Substitutions in a minibinder against a DUF4315 family protein

The target was a DUF4315 family protein from Oscillospiraceae, or possibly one domain of it. Its site comprised helical segments and a connecting loop, with hydrophobic side chains bordered by charged ones.

Target sequence: MNSNIDRLEQSIQAKIKKRDALTEQIKSDEARLKKMKNAEIVNQVNALADGGVDMPKVMEAIREKDLDALLTLITEKGAAND

Starting binder, 76 residues: SRRERRAVRKLLRLAGHLRRNVVQLAASGDDRDAYRQARQEFSNLAELIRRLMRRVEVSDEDRRRFERNERALRAQ

Predicted complex (target, then binder):
């Protein structure tokens, strides 16, 4: 039995196990990131205090420096609630 | 108008959240692109609030709150 071949095979298997473990960590971290992003969106909605605000579009308006779009997004839901 | 004054208050709350996000990203140091984006988003919002405050009368308290947020981020 060639021990150098066996040692290389064991090294390969150890690296595969590490790769698989990292893949599962990434998957777990992605799920946590999604939960944290959702919680941050809820917190930003609470800061706006009117509910129903489309925060992704609000952030887009901010990135585009579009004051009219921003004002429309943060004020239009209040009018609809009566 | 009352709606525009309320909009200023809502945007000031959002600016506080964006400032906190910039500070958190600066402290972590893990993602330079995220930090640059967050700082740009805060800068853009601050400009929009300033434009709105030129046409909407706001309280001295709200104006000082806005100025504190800008000053705090520049000290970062």
């Amino acid at each position: 039995m060639n021990s150098n071949i066996d040692r290389l095979e064991q090294s390969i298997q150890a690296k595969i196990k590490k790769r698989d473990a990292l893949t599962e960590q990434i998957k777990s971290d992605e799920a946590r990131l999604k939960k944290m992003k959702n919680a941050e969106i809820v917190n930003q909605v609470n800061a706006l205090a009117d509910g129903g605000v489309d925060m992704p579009k609000v952030m887009e308006a901010i990135r585009e420096k579009d004051l009219d779009a921003l004002l429309t997004l943060i004020t239009e839901k209040g009018a609809a609630n009566d | 108008s009352r709606r525009e004054r309320r909009a200023v208050r809502k945007l000031l709350r959002l600016a506080g959240h964006l400032r906190r996000n910039v500070v958190q990203l600066a402290a972590s140091g893990d993602d330079r692109d995220a930090y640059r984006q967050a700082r740009q988003e805060f800068s853009n919002l601050a400009e929009l609030i300033r434009r709105l405050m030129r046409r909407v009368e706001v309280s001295d308290e709200d104006r000082r709150r806005f100025e504190r947020n800008e000053r705090a981020l520049r000290a970062q």

All structures and binding outcomes described here were predicted by a model rather than measured.

Initially, binder helix 1 placed K10 against target L48 and D50, and L11 against target L70 and I74. Helix 2 ran along the target from M59 to L71. Substitutions always refer to the binder, and the starting design served as the first lead.

Round 1. Q37M/E41D/L48Q was modeled and appeared to impair binding relative to the starting design. Binder position 37 still grazed target R63, and D41 preserved the salt bridge to it. Binder Q48 retained the leucine's neighbors, target K65, L67 and L70, but a polar amide probably suited this largely nonpolar patch less well.

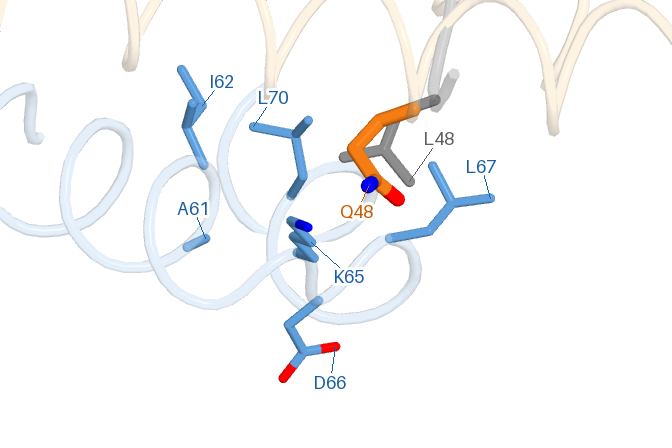
L48Q is shown near target K65, L67 and L70, with the old side chain gray, the new one orange and target residues blue. Each close-up shows one of several predicted models, with close polar atoms joined by dashes; the description keeps to bonds found in a majority of the models.

Round 2. The K10G/N44Q/L52A variant showed far poorer predicted binding and could not be placed reliably, so the starting design remained the lead. Binder K10 had paired with target D50, N44 had hydrogen-bonded to the backbone of target I62 and R63, and L52 had touched target L71. Disturbing any of these could have contributed.

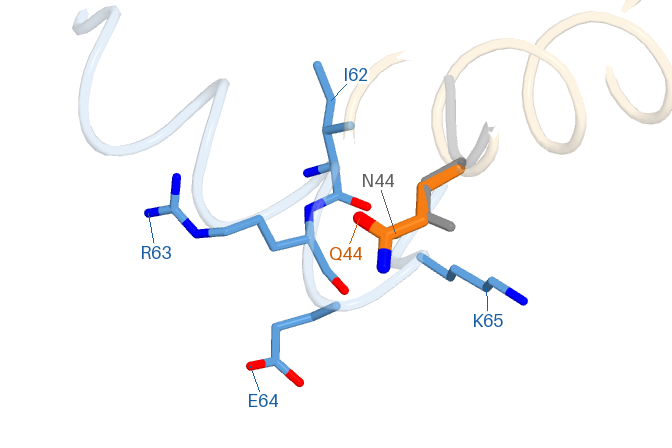
N44Q is superimposed on the earlier design's pose, beside target I62, R63 and K65.

Round 3. With E4L/K10I/E41D applied, predicted binding was enhanced. Binder I10 gave up the lysine's salt bridge and hydrogen bond to lie against target L48, A49 and I74, a plausible setting for a branched hydrocarbon. Binder L4 brushed target L71, D41 and Q37 added packing against target R63, and H17 reached target I41 and Q44. Individual contributions were unresolved, and all three substitutions were carried forward.

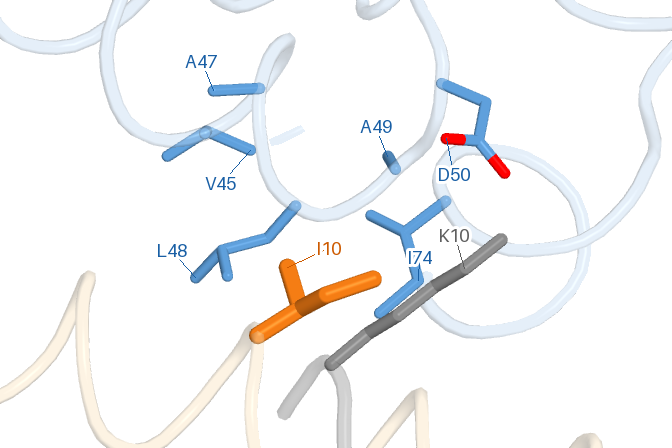
K10I is shown with target L48, A49, D50 and I74.

Round 4. Computationally, the binder carrying R3E/H17G bound comparably to the current lead, which was retained. Glycine removed the histidine's hydrogen bond to target Q44 and most of its contact with target I41, while binder E3 lost marginal contacts with target T75 and E76. Neither original side chain seemed essential.

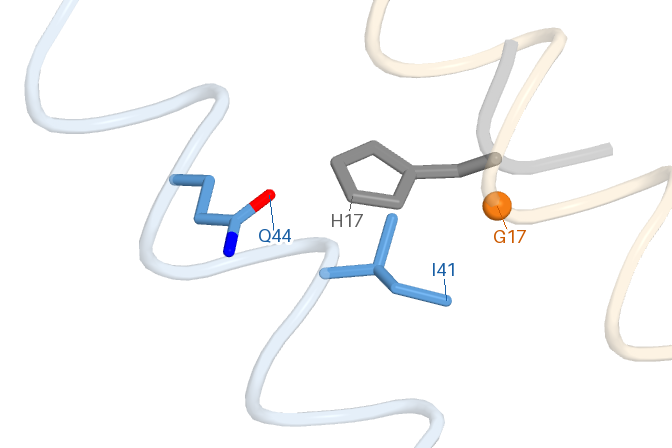
H17G is shown beside target I41 and Q44.

Round 5. After R6S/A7N, the modeled interface was plausibly as stable as before, and the lead was unchanged. Binder S6 lost the salt bridge to target D50, whereas N7 settled against target L71 and I74. This gain may have offset both that loss and the reduced packing on target A49 and L70.

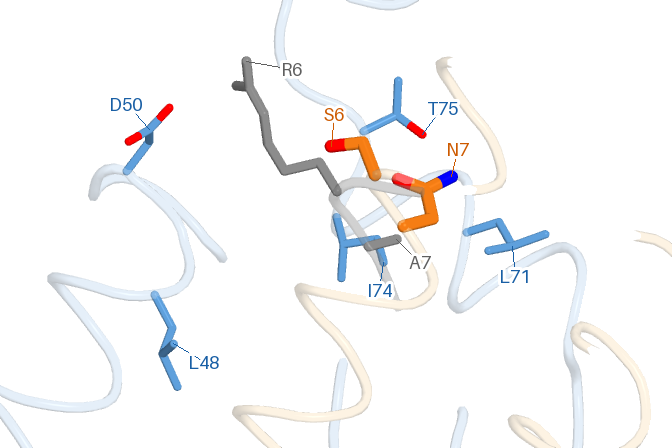
R6S/A7N is shown with target D50, L71 and I74.

Round 6. A7V/L48V appeared in the model to impair binding severely and was discarded. No dependable bound arrangement emerged. In the current lead, binder L48 lay among target I62, K65, L67 and L70, a patch that the shorter valine may have failed to fill, although an effect of binder V7 could not be excluded.

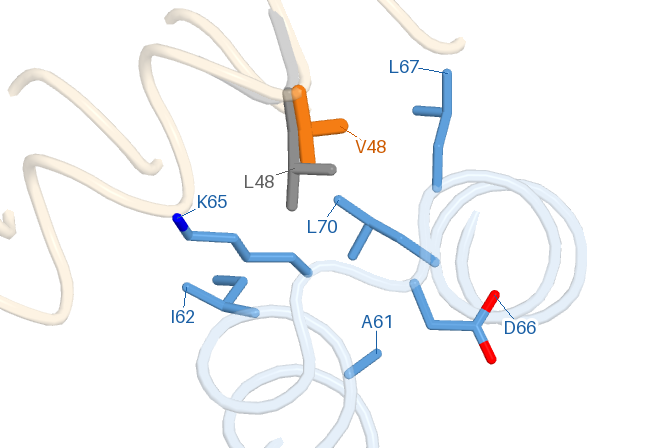
L48V is overlaid on the earlier design's pose, near target I62, K65, L67 and L70.

Round 7. The L4F/I10R/L48F variant showed much poorer predicted binding and was not kept. Its placement was uncertain, leaving only the earlier contacts as a guide. Arginine put a charge where binder I10 had met nonpolar groups, and binder F48 may have been too bulky for the patch around target L67. Binder L4 had only skimmed target L71.

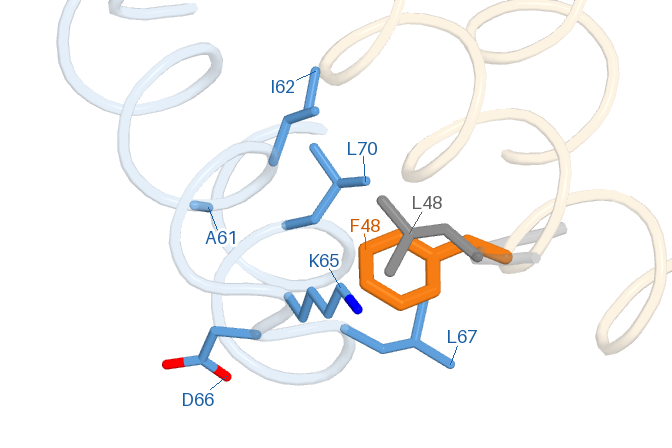
L48F is shown with target I62, K65, L67 and L70.

Round 8. With I10V/L52N applied, expected binding was sharply reduced, and the lead stood. The model found no trustworthy complex. Valine shortened the side chain facing target L48, A49 and I74, and asparagine made the partner of target L71 polar, so hydrophobic packing may have suffered on both binder helices.

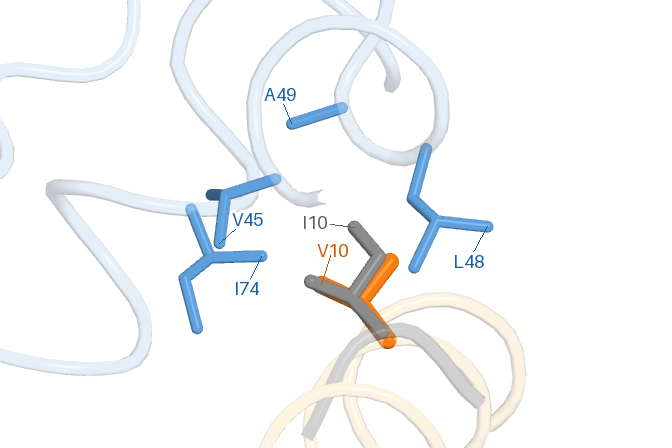
I10V is shown among target V45, L48, A49 and I74.

Round 9. Computationally, the R3S/Q37W binder bound about as well as the current lead and did not replace it. Binder S3 stayed at the fringe near target T75. Binder W37 and D41 no longer rested against target R63, and contacts with target I62 and K65 also thinned, suggesting some tolerance along this edge.

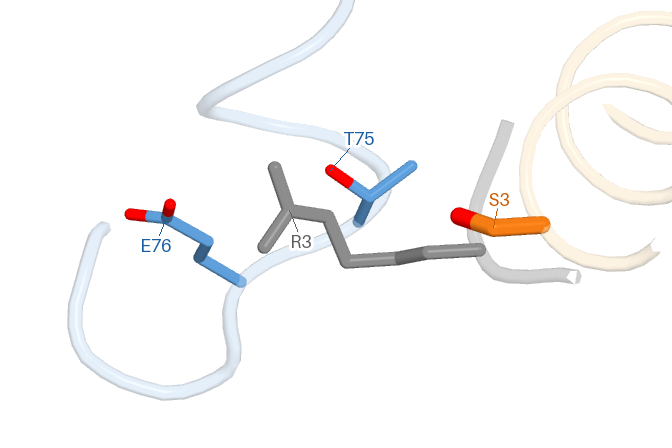
R3S is shown near target T75 and E76.

Round 10. Following L14I/L48I, the predicted interface was plausibly of similar stability, and the lead was retained. Binder I14 added target V45 to its contact with target M55. Binder I48 kept target K65 and L70 but lost I62 and L67, while binder H17 and R51 lost hydrogen bonds. Preserving leucine's size and hydrophobicity may have made these shifts tolerable.

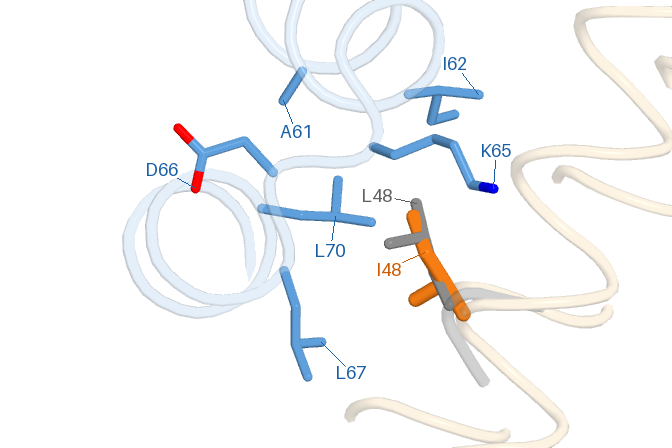
L48I is shown beside target I62, K65, L67 and L70.

Round 11. R13I/R20L was modeled and appeared to enhance binding. Both arginines had made little or no steady contact, whereas binder I13 rested against target Q44 and binder L20 reached target N38 and I41. The nonpolar side chains plausibly extended the interface along this target helix, outweighing losses that included the salt bridge from binder R6 to target D50. This variant became the current lead.

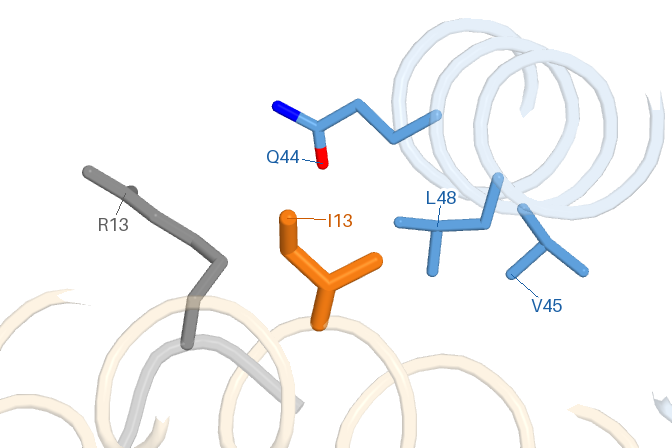
R13I is shown with target Q44, V45 and L48.

Round 12. The R3Y/N44L/L45Y variant showed far poorer computed binding, with no reliable docking, and was dropped. Leucine could not reproduce the side-chain hydrogen bonds from binder N44 to the target backbone, and binder Y45 may have crowded target I62. The contacts of binder R3 with target T75 and K77 were also at stake.

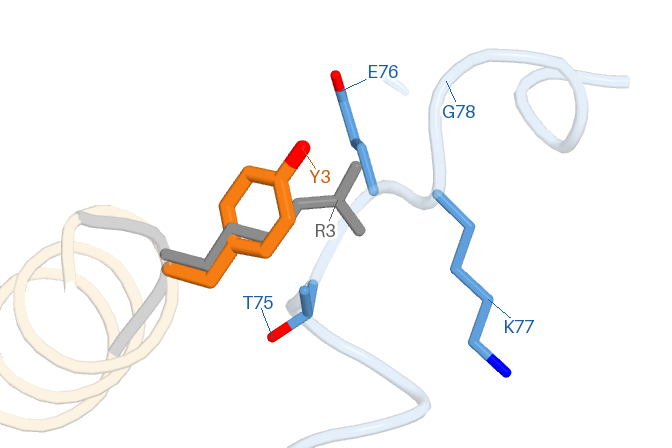
R3Y is superimposed on the earlier design's pose, near target T75, E76 and K77.

Round 13. With I10W/L20R applied, predicted binding was reduced, and the lead was kept. Binder W10 spread across a hydrophobic surface including target L48, M55, V58 and I74, and hydrogen-bonded to the backbone of target V45. However, binder R20 lost hold of target N38 and I41, and binder L14 and H17 also shed contacts. The tryptophan's wider reach apparently did not compensate.

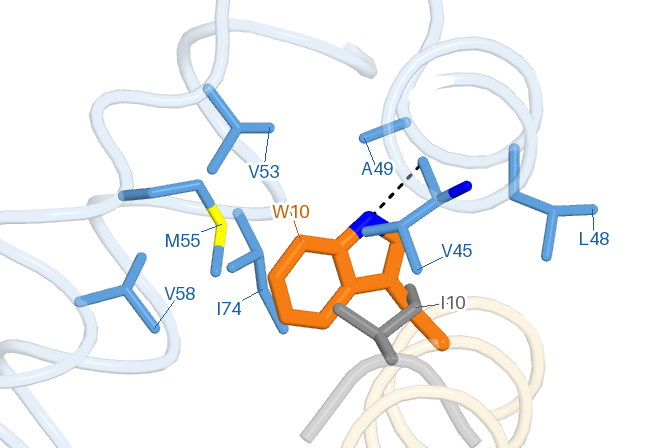
I10W is shown among target V45, L48, M55, V58 and I74.

Round 14. Computationally, the binder carrying R3S/E47Q bound comparably to the current lead and was not adopted. Binder Q47 replaced a salt bridge to target K65 with a hydrogen bond, and S3 retained only a glancing contact with target T75. Neither charge seemed necessary.

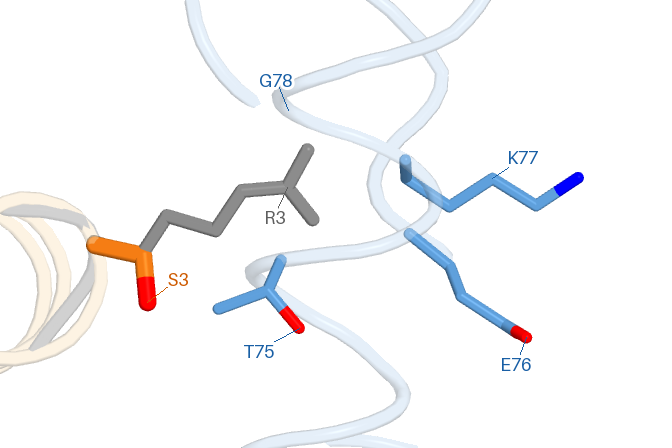
R3S is shown beside target T75, E76 and K77.

Round 15. After L4Y/L20S, the modeled interface was plausibly less stable, leaving the lead unchanged. Binder Y4, like the leucine, scarcely reached target L71, but the small, polar S20 lost target N38 and I41. Binder R6 regained its salt bridge to target D50, apparently to insufficient effect. Together with round 13, this suggested a role for binder L20, although neither round isolated it.

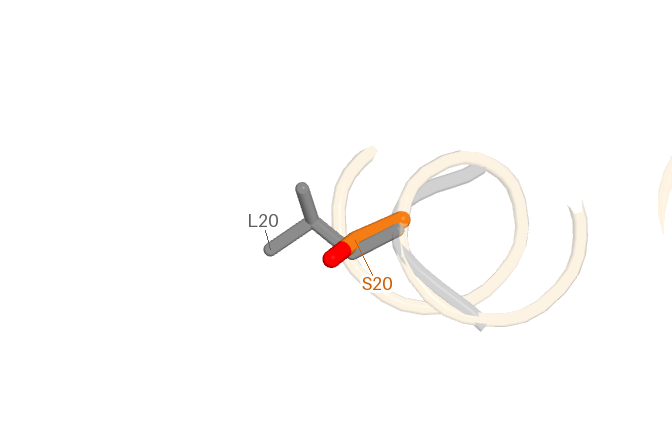
L20S is shown with the old binder overlaid on the new pose and no target residue near enough to draw.

Round 16. H17G/N21R was modeled and appeared to enhance binding, giving a new lead. Binder G17 only brushed target I41 and V45, and R21 made no steady contact, so their own contacts did not explain the result. Elsewhere, binder I13 gained target V45 and L48, and R65 in binder helix 3 hydrogen-bonded to target Q44. Removing the histidine may have let I13 settle closer, an option absent in round 4, but R21 could also have contributed.

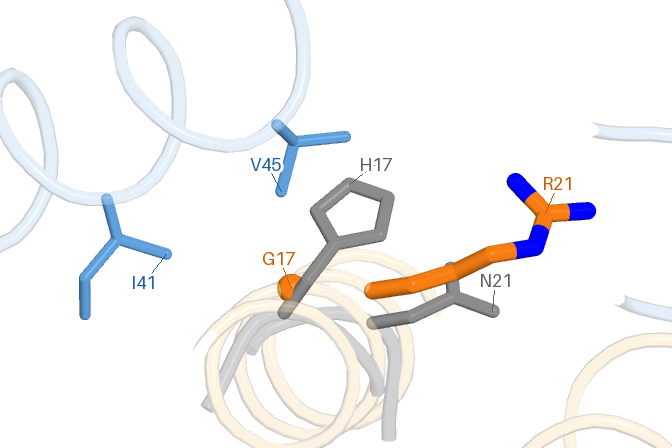
H17G/N21R is shown with target I41 and V45.

The round 16 design was the best overall and was predicted to bind far better than the start, with a confidently modeled interface. It carried E4L/K10I/R13I/H17G/R20L/N21R/E41D.

Final sequence: SRRLRRAVRILLILAGGLRLRVVQLAASGDDRDAYRQARQDFSNLAELIRRLMRRVEVSDEDRRRFERNERALRAQ

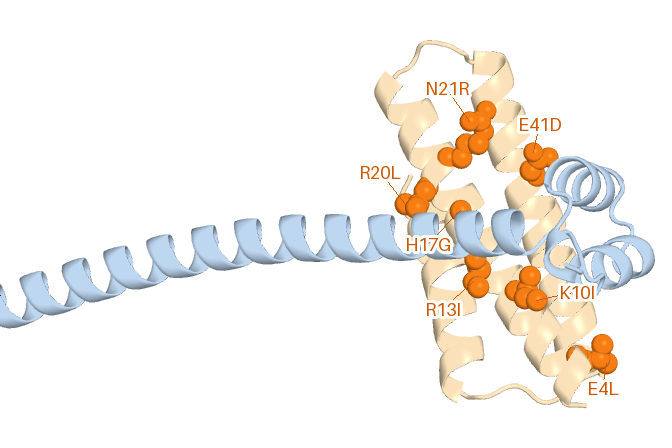
The final complex is shown with the target pale blue, the binder pale orange and side chains differing from the start as orange spheres.

The predictions favored an aliphatic face on binder helix 1, with I10, L11, I13 and L14 covering target V45, L48, M55, L70 and I74, and binder L20 extending to target N38 and I41. Binder position 17 needed no side chain. On helix 2, they favored an acid at 41 opposite target R63, asparagine at 44 to hydrogen-bond to the target backbone, and leucine-sized hydrophobic residues at 45, 48 and 52 against target I62, L67 and L71. Salt bridges to target D50 and K65 appeared dispensable. The predictions disfavored variants with polar residues at binder positions 20, 48 or 52, shortened side chains at 10, 48 or 52, aromatic rings at 10, 45 or 48, or a replacement for N44. Because substitutions were always combined, these positional preferences remained inferences.